# Edits to a minibinder against a HEPN domain-containing protein

The target was a HEPN domain-containing protein from Pseudomonadota.

Target sequence: MSGIPFTNRELRRAWRELSAIAAPSNGVARKNPHRLLLFYAVECGLKAVWLKRQSRDLFDCDDIDDKGHNLRQLLKDLRVGASLSLPENLQLQPVIRNGNDQPRNGGVSILHQAWRYGGECASPTDQDCEDQLQRVLNWIQGELK

Starting binder sequence: SSASAARLAEMERAFEEAMEYLQRKDPDLSPEEREELWDSFYEQFMSAVKSGGDVEDLLRRFIQ

The predicted pose of the binder on its target:
């Protein structure tokens, strides 16, 4: 389903504000709400970088259809390089029911679901994913100045 | 350009409380219902963030 188009100005505002509230405070490690906010800050920031490189003011319906909420696709299209890539496969801690492990796997899209519901990433870990998103966010800051 | 500390605290609190509310509803909701509730909250939260709208009012409506 299509999302709402947002302007460069709106995406930059969201990126700045979400980055601020997602930041760890006074050495306190992030919890899942802040990790999820970090995820969304990265998404808004990447869309803003995309618009800047295209010299455009609106992330329109065609952009939404092509890139949606797919952070891996955005990073690929921005050619950020392997050091900033997001994992292709995520494995959550299995759920044990009736003595059997129930594996849970998927792409980056399961990350925000896991953090939303209190799931735990096993490989890469929650911390690994958070660190990678933070590195992307730092790169975004350099790109948007 | 920068949001006030009070605004940032309101945004952070609203987001955290919405997530906690959704987690408390675990026994009462199917996974599909949970996704629908979150998608609705998230879209409105992001719209409010982008427009400077009232996130506390949004939270109140969400946890009604």

All structures and effects described here came from a computational model and are plausible predictions, unverified by experiment.

## Round 1: L22Y+Q23D+W38D

Binder Leu22 lay against target Arg116 and Tyr117, Gln23 hydrogen-bonded to that arginine's backbone, and Trp38 rested on target Leu36 and Arg116. Replacing all three was predicted to impair binding, and the variant could not be placed reliably. Trading a large aromatic ring for a short carboxylate may have removed important packing.

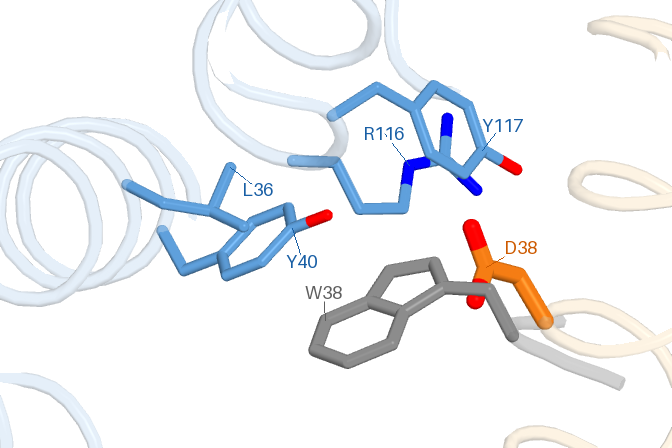
W38D overlaid on the earlier pose near target Leu36 and Arg116, with the old side chain gray, the new one orange and target residues blue. Dashes in these pictures mark polar contacts in a single prediction; some don't hold up in repeat predictions, and the text doesn't count them.

## Round 2: A3L+F15L+L22I

Binder Ala3 grazed target Glu17, Phe15 contacted target Pro33, Leu36, Leu37 and Tyr40, and Leu22 met target Arg116 and Tyr117. The predicted effect was negative. No dependable pose emerged, possibly because leucine was too small for the patch Phe15 had covered.

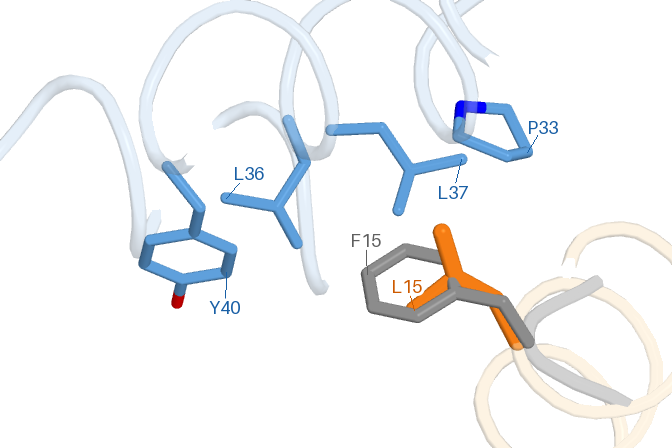
F15L overlaid on the earlier pose, with target Pro33, Leu36, Leu37 and Tyr40.

## Round 3: S4R+K50M

Binder Ser4 had no lasting contact, while Lys50 lay on target Phe6, Glu10 and Ala14. The variant was predicted to bind more tightly and became the best design so far. Arg4 formed a salt bridge with target Glu17. Met50 kept the lysine's packing partners and added a hydrogen bond from its backbone to target Arg13. Either the ion pair or an uncharged chain on a partly nonpolar surface could have helped.

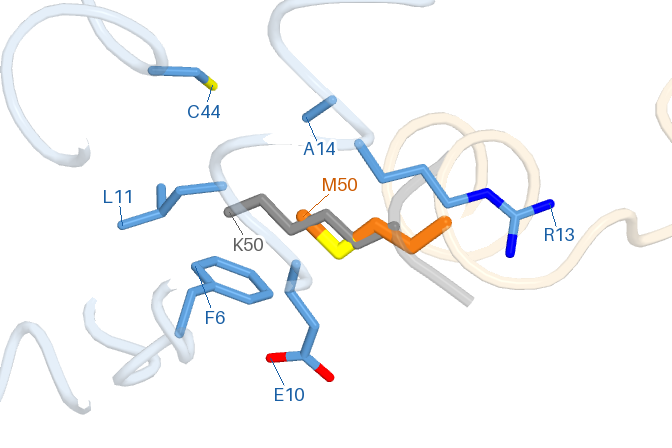
K50M with target Phe6, Glu10, Arg13 and Ala14.

## Round 4: F15L+E16I+D26E

Binder Phe15 covered target Pro33, Leu36 and Leu37, Glu16 touched target Pro33 and hydrogen-bonded to His34, and Asp26 had no stable partner. Predicted binding was reduced. Leu15 reached only target Leu37, Ile16 kept only Pro33, and Glu26 remained unengaged. Poorer coverage of the nonpolar patch was the likeliest cause.

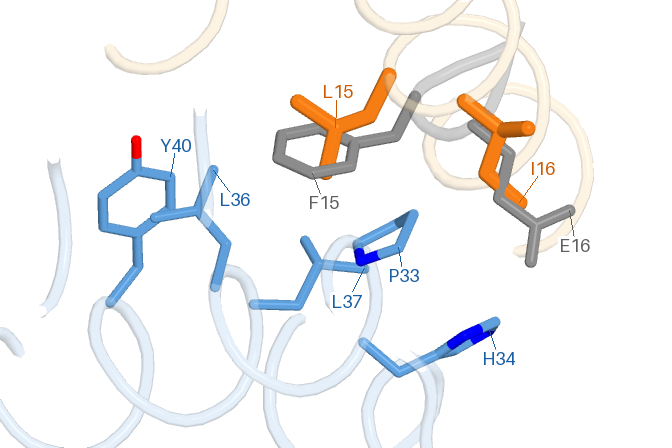
F15L and E16I with target Pro33, His34, Leu36 and Leu37.

## Round 5: R4Y+R34Y

Binder Arg4 paired with target Glu17, and Arg34 only brushed target Tyr117. Predicted binding was essentially unchanged, and neither edit was kept. Tyr4 hardly reached the glutamate, whereas Tyr34 packed against target Tyr117, perhaps offsetting the lost salt bridge.

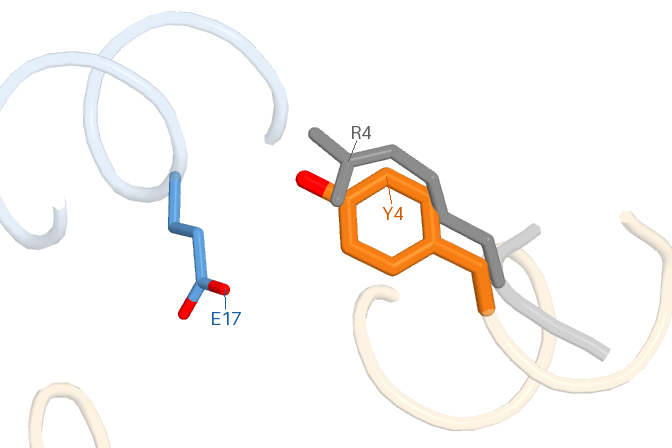
R4Y with target Glu17.

## Round 6: R4K+E43L

These edits replaced binder Arg4, the partner of target Glu17, and Glu43, which skimmed target Ser2. The predicted effect was neutral, so both were dropped. Lys4 held no steady contact despite its positive charge, while Leu43 settled on target Met1 and Ile4. The salt bridge again appeared replaceable.

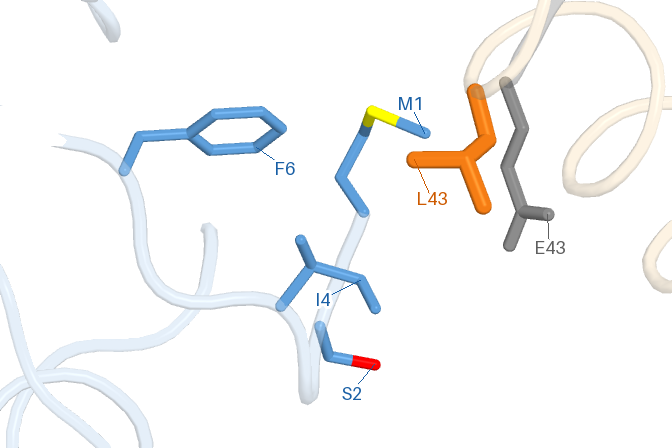
E43L with target Met1, Ser2 and Ile4.

## Round 7: D39I+V49W+M50S

Binder Asp39 scarcely met target Met1. Val49 sat on target Ala14 and Glu17, Met50 on target Phe6, Glu10 and Ala14, and both backbones hydrogen-bonded to target Arg13. The edits were predicted to destabilize the complex severely, and the model found no trustworthy pose. Tryptophan may have crowded the target helix while serine left the neighboring surface bare.

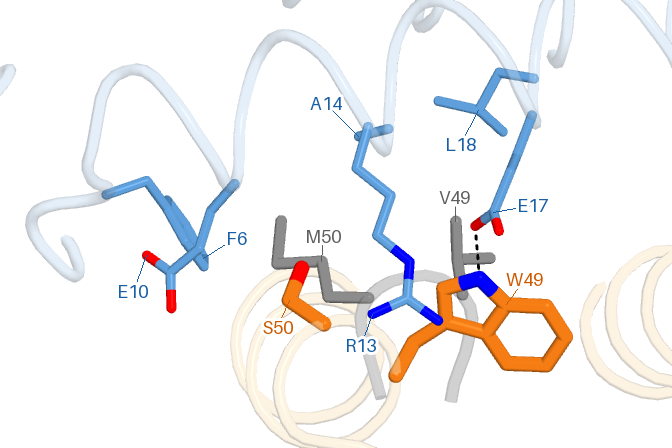
V49W and M50S with target Phe6, Glu10, Ala14 and Glu17.

## Round 8: R4H+D39I

Binder Arg4 bridged to target Glu17, and Asp39 lay at the fringe of target Met1. This variant was predicted to bind more weakly. The pose shifted: His4 barely reached the glutamate, Ile39 met target Arg116 and Tyr117, and binder Glu12 lost its hydrogen bond to target His34. The new packing apparently did not repay these losses.

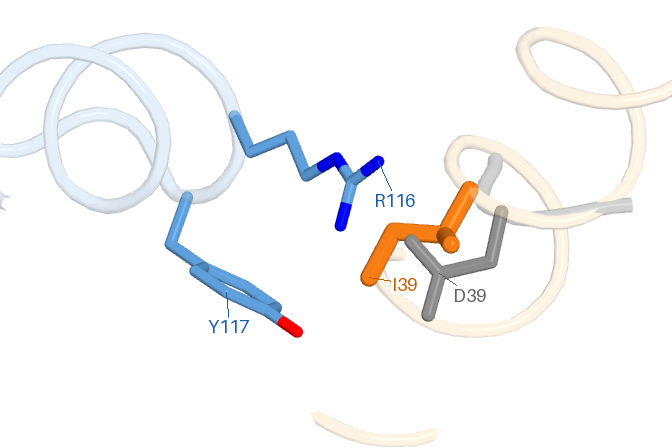
D39I with target Arg116 and Tyr117, the old binder overlaid on the new pose.

## Round 9: S51Y

Binder Ser51 made only glancing contact with target Arg13. Tyrosine was predicted to improve binding greatly and was carried forward. Tyr51 both packed against target Glu10 and hydrogen-bonded to it, probably because its ring carried a hydroxyl farther than serine could. Binder Trp38 also gained a hydrogen bond to target Tyr40.

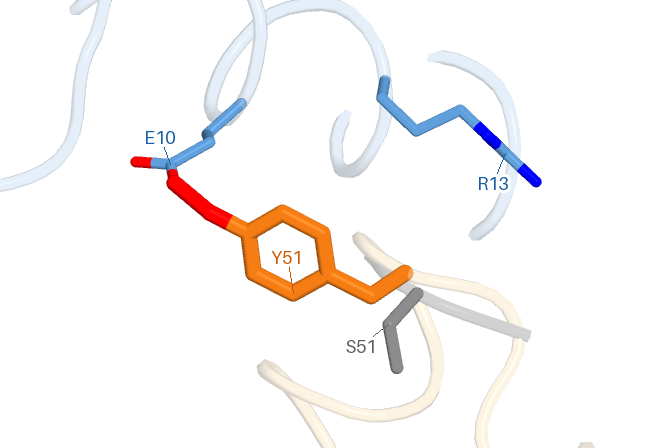
S51Y with target Glu10 and Arg13.

## Round 10: D26A

Binder Asp26 had no persistent partner on the target. With alanine, predicted binding was improved, giving a new best design so far. Ala26 packed against target Tyr117, although binder Glu35 lost its hydrogen bond to that residue. A methyl group likely suited the ring better than a carboxylate, and alanine also favors helices.

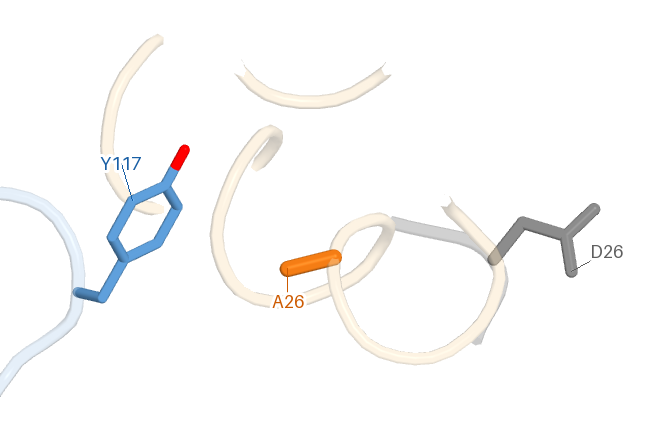
D26A with target Tyr117, the old binder overlaid on the new pose.

## Round 11: E12K+Y42L

Binder Glu12 touched target Ile21 and His34, hydrogen-bonding to the latter, while Tyr42 lay on target Met1 and Tyr40. The predicted effect was strongly negative. Lys12 left the histidine for the backbone of target Ala23, and Leu42 moved to target Leu36. Binder Phe15 and Trp38 also lost contact with target Tyr40, suggesting disruption at the center of the interface.

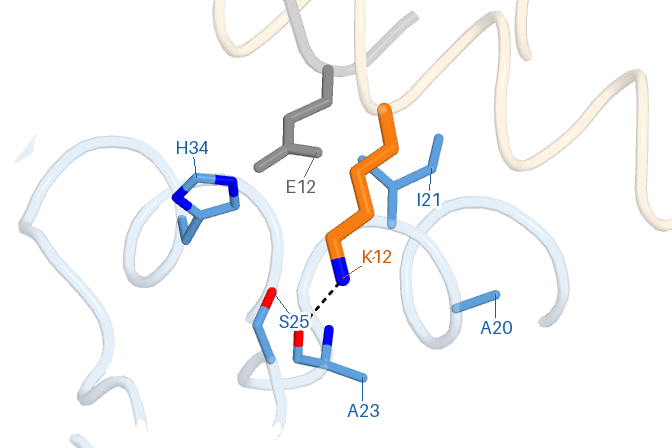
E12K with target Ile21, Ala23 and His34.

## Round 12: E16I+E35I+M46E

Binder Glu16 rested on target Pro33, Glu35 formed a salt bridge with target Arg116, and Met46 contacted target Leu18. Predicted binding stayed about level, and the edits were not retained. Ile16 kept its contact, but Ile35 and Glu46 only grazed the target. The contacts did not explain why these losses were tolerated.

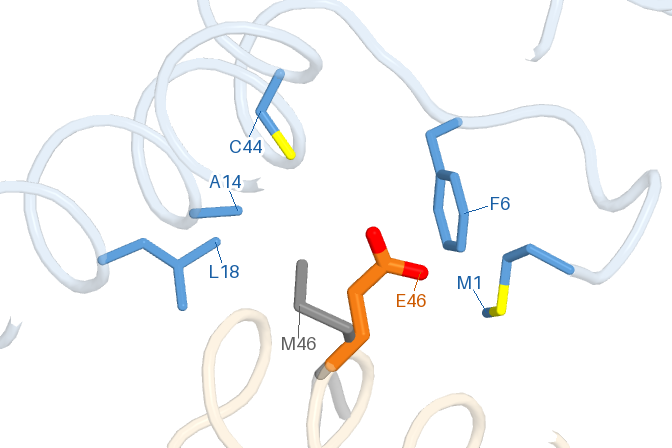
M46E with target Phe6, Leu18 and Cys44.

## Round 13: E35F

Binder Glu35 was paired with target Arg116. Phenylalanine was predicted to impair binding markedly. Phe35 packed on target Tyr117 and the pose shifted, separating binder Arg4 from target Glu17 and binder Glu12 from target His34. Since the Ile35 variant had tolerated losing the same salt bridge, the ring's bulk was the more probable cause.

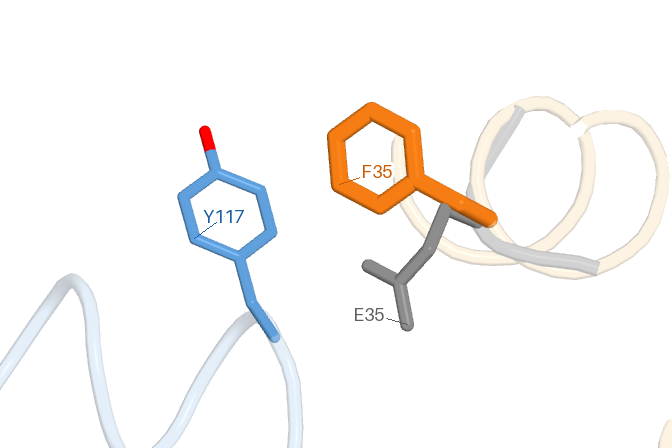
E35F with target Tyr117, the old binder overlaid on the new pose.

## Round 14: E16I+L22V+Y42K

Binder Glu16 touched target Pro33, Leu22 met target Arg116 and Tyr117, and Tyr42 contacted target Met1 and Tyr40. Together the edits were predicted to stabilize the complex, and all three were adopted. Ile16 stayed on target Pro33, Val22 on Tyr117 and Lys42 on Tyr40. Binder Met11 gained packing on target Glu17, as did Val49 on target Ala14. The helices may have seated better, but no single edit could be credited.

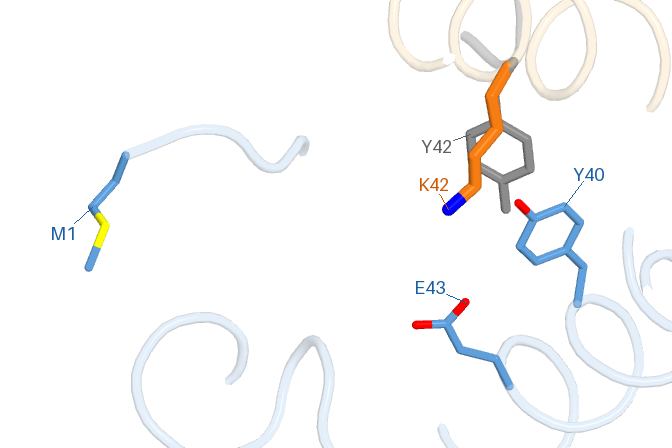
Y42K with target Met1, Tyr40 and Glu43.

## Round 15: A26L+M50I

Binder Ala26 lay against target Tyr117, and Met50 covered target Phe6, Glu10 and Ala14 while its backbone bonded to target Arg13. Predicted binding hardly moved, and the best design so far stood. Both replacements preserved the packing, though the backbone hydrogen bond disappeared. These sites seemed to accept other aliphatic side chains.

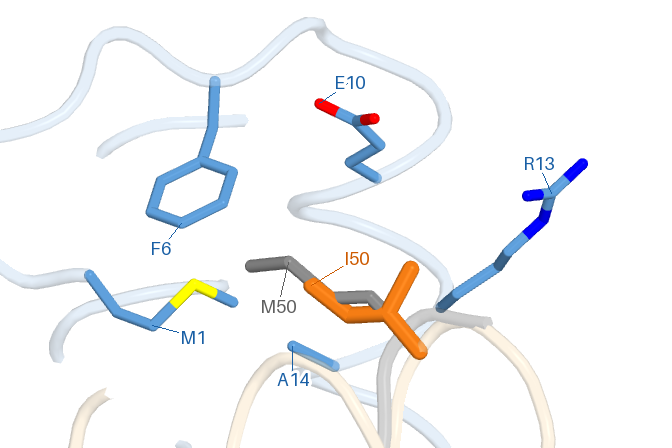
M50I with target Phe6, Glu10, Arg13 and Ala14.

## Round 16: M11A+V22I+D57E

Binder Met11 spanned target Glu17 and Ile21, Val22 touched target Tyr117, and Asp57 made no steady contact. Weaker binding was predicted. Ile22 added packing on target Arg116 and Glu57 remained free, but Ala11 scarcely reached target Ile21. Shortening the methionine probably left a gap.

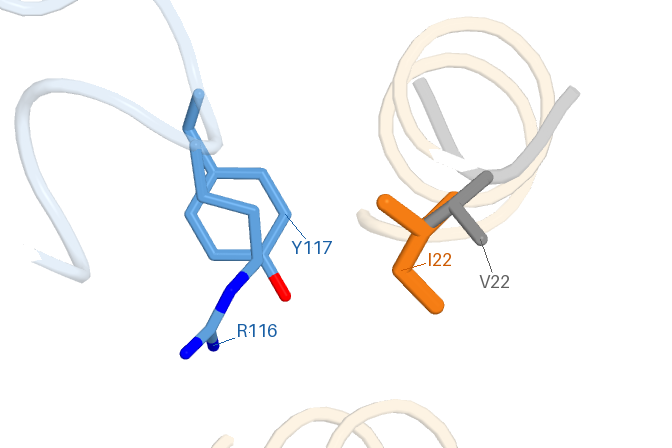
V22I with target Arg116 and Tyr117.

## Round 17: M11A+R34I+Y51Q

Binder Met11 packed against target Glu17 and Ile21, Arg34 brushed target Tyr117, and Tyr51 lay on and hydrogen-bonded to target Glu10. The edits were predicted to destabilize the complex. Ile34 gained packing on target Tyr117, but Ala11 again fell short, and Gln51 kept only the hydrogen bond. Lost packing at either position could account for the decline.

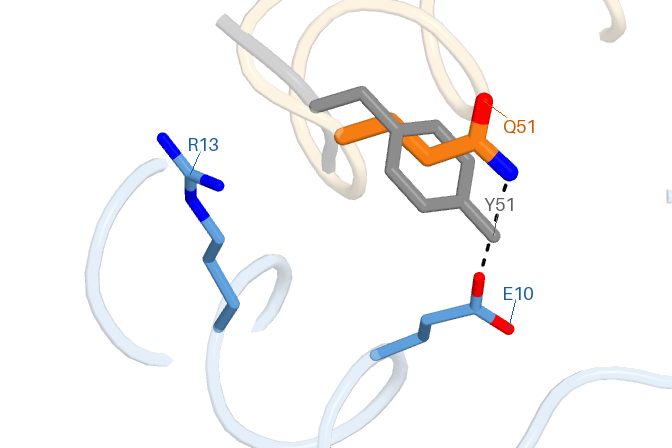
Y51Q with target Glu10 and Arg13.

## Round 18: M50W

Binder Met50 sat on target Phe6, Glu10 and Ala14, with its backbone bonded to target Arg13. Tryptophan reduced predicted binding. Trp50 retained these contacts and added a hydrogen bond to the backbone of target Glu10. However, binder Tyr51 no longer packed on that glutamate, nor Met11 on target Glu17, so the indole may have displaced useful contacts.

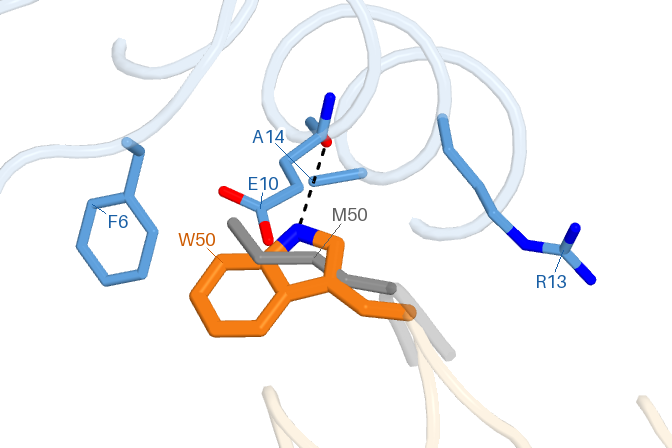
M50W with target Phe6, Glu10, Arg13 and Ala14.

## Final design

The best design overall came from round 14 and carried S4R+E16I+L22V+D26A+Y42K+K50M+S51Y. It was predicted to bind much more tightly than the starting design, with a well-defined interface.

Final binder sequence: SSARAARLAEMERAFIEAMEYVQRKAPDLSPEEREELWDSFKEQFMSAVMYGGDVEDLLRRFIQ

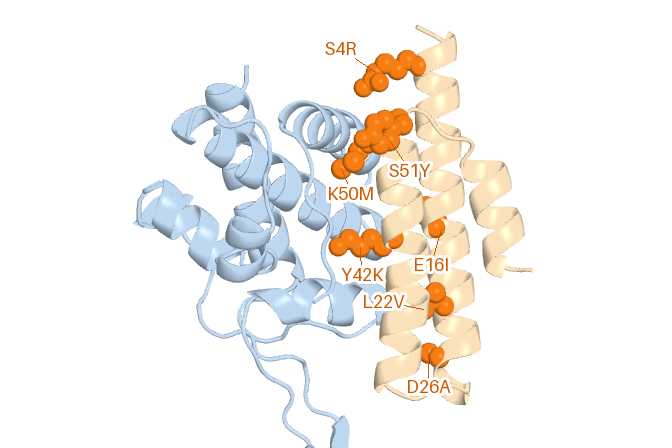
The final complex, with the target pale blue, the binder pale orange and side chains differing from the start as orange spheres.

## What the predictions favored

The predictions favored broad packing from two binder helices. Binder Phe15 covered target Pro33, Leu36, Leu37 and Tyr40, supported by Ile16 and Met19, while Trp38 engaged target Tyr40 and Arg116 and Met11 spanned target Glu17 and Ile21. Variants that shrank position 11, 15 or 38 all had weaker predicted binding, although each carried other edits.

The clearest gains came at the edges: a tyrosine at binder position 51, offering both packing and a hydrogen bond to target Glu10, and a small nonpolar residue at 26 beside target Tyr117. Position 50 suited a medium-sized aliphatic chain over target Phe6 and Ala14.

Among polar contacts, binder Glu12 with target His34 appeared worth preserving, whereas the salt bridges of binder Arg4 and Glu35 could be lost in some combinations. The predictions argued against bulky aromatics at binder positions 35 and 50, and possibly 49, where a larger side chain seemed to disturb the fit elsewhere.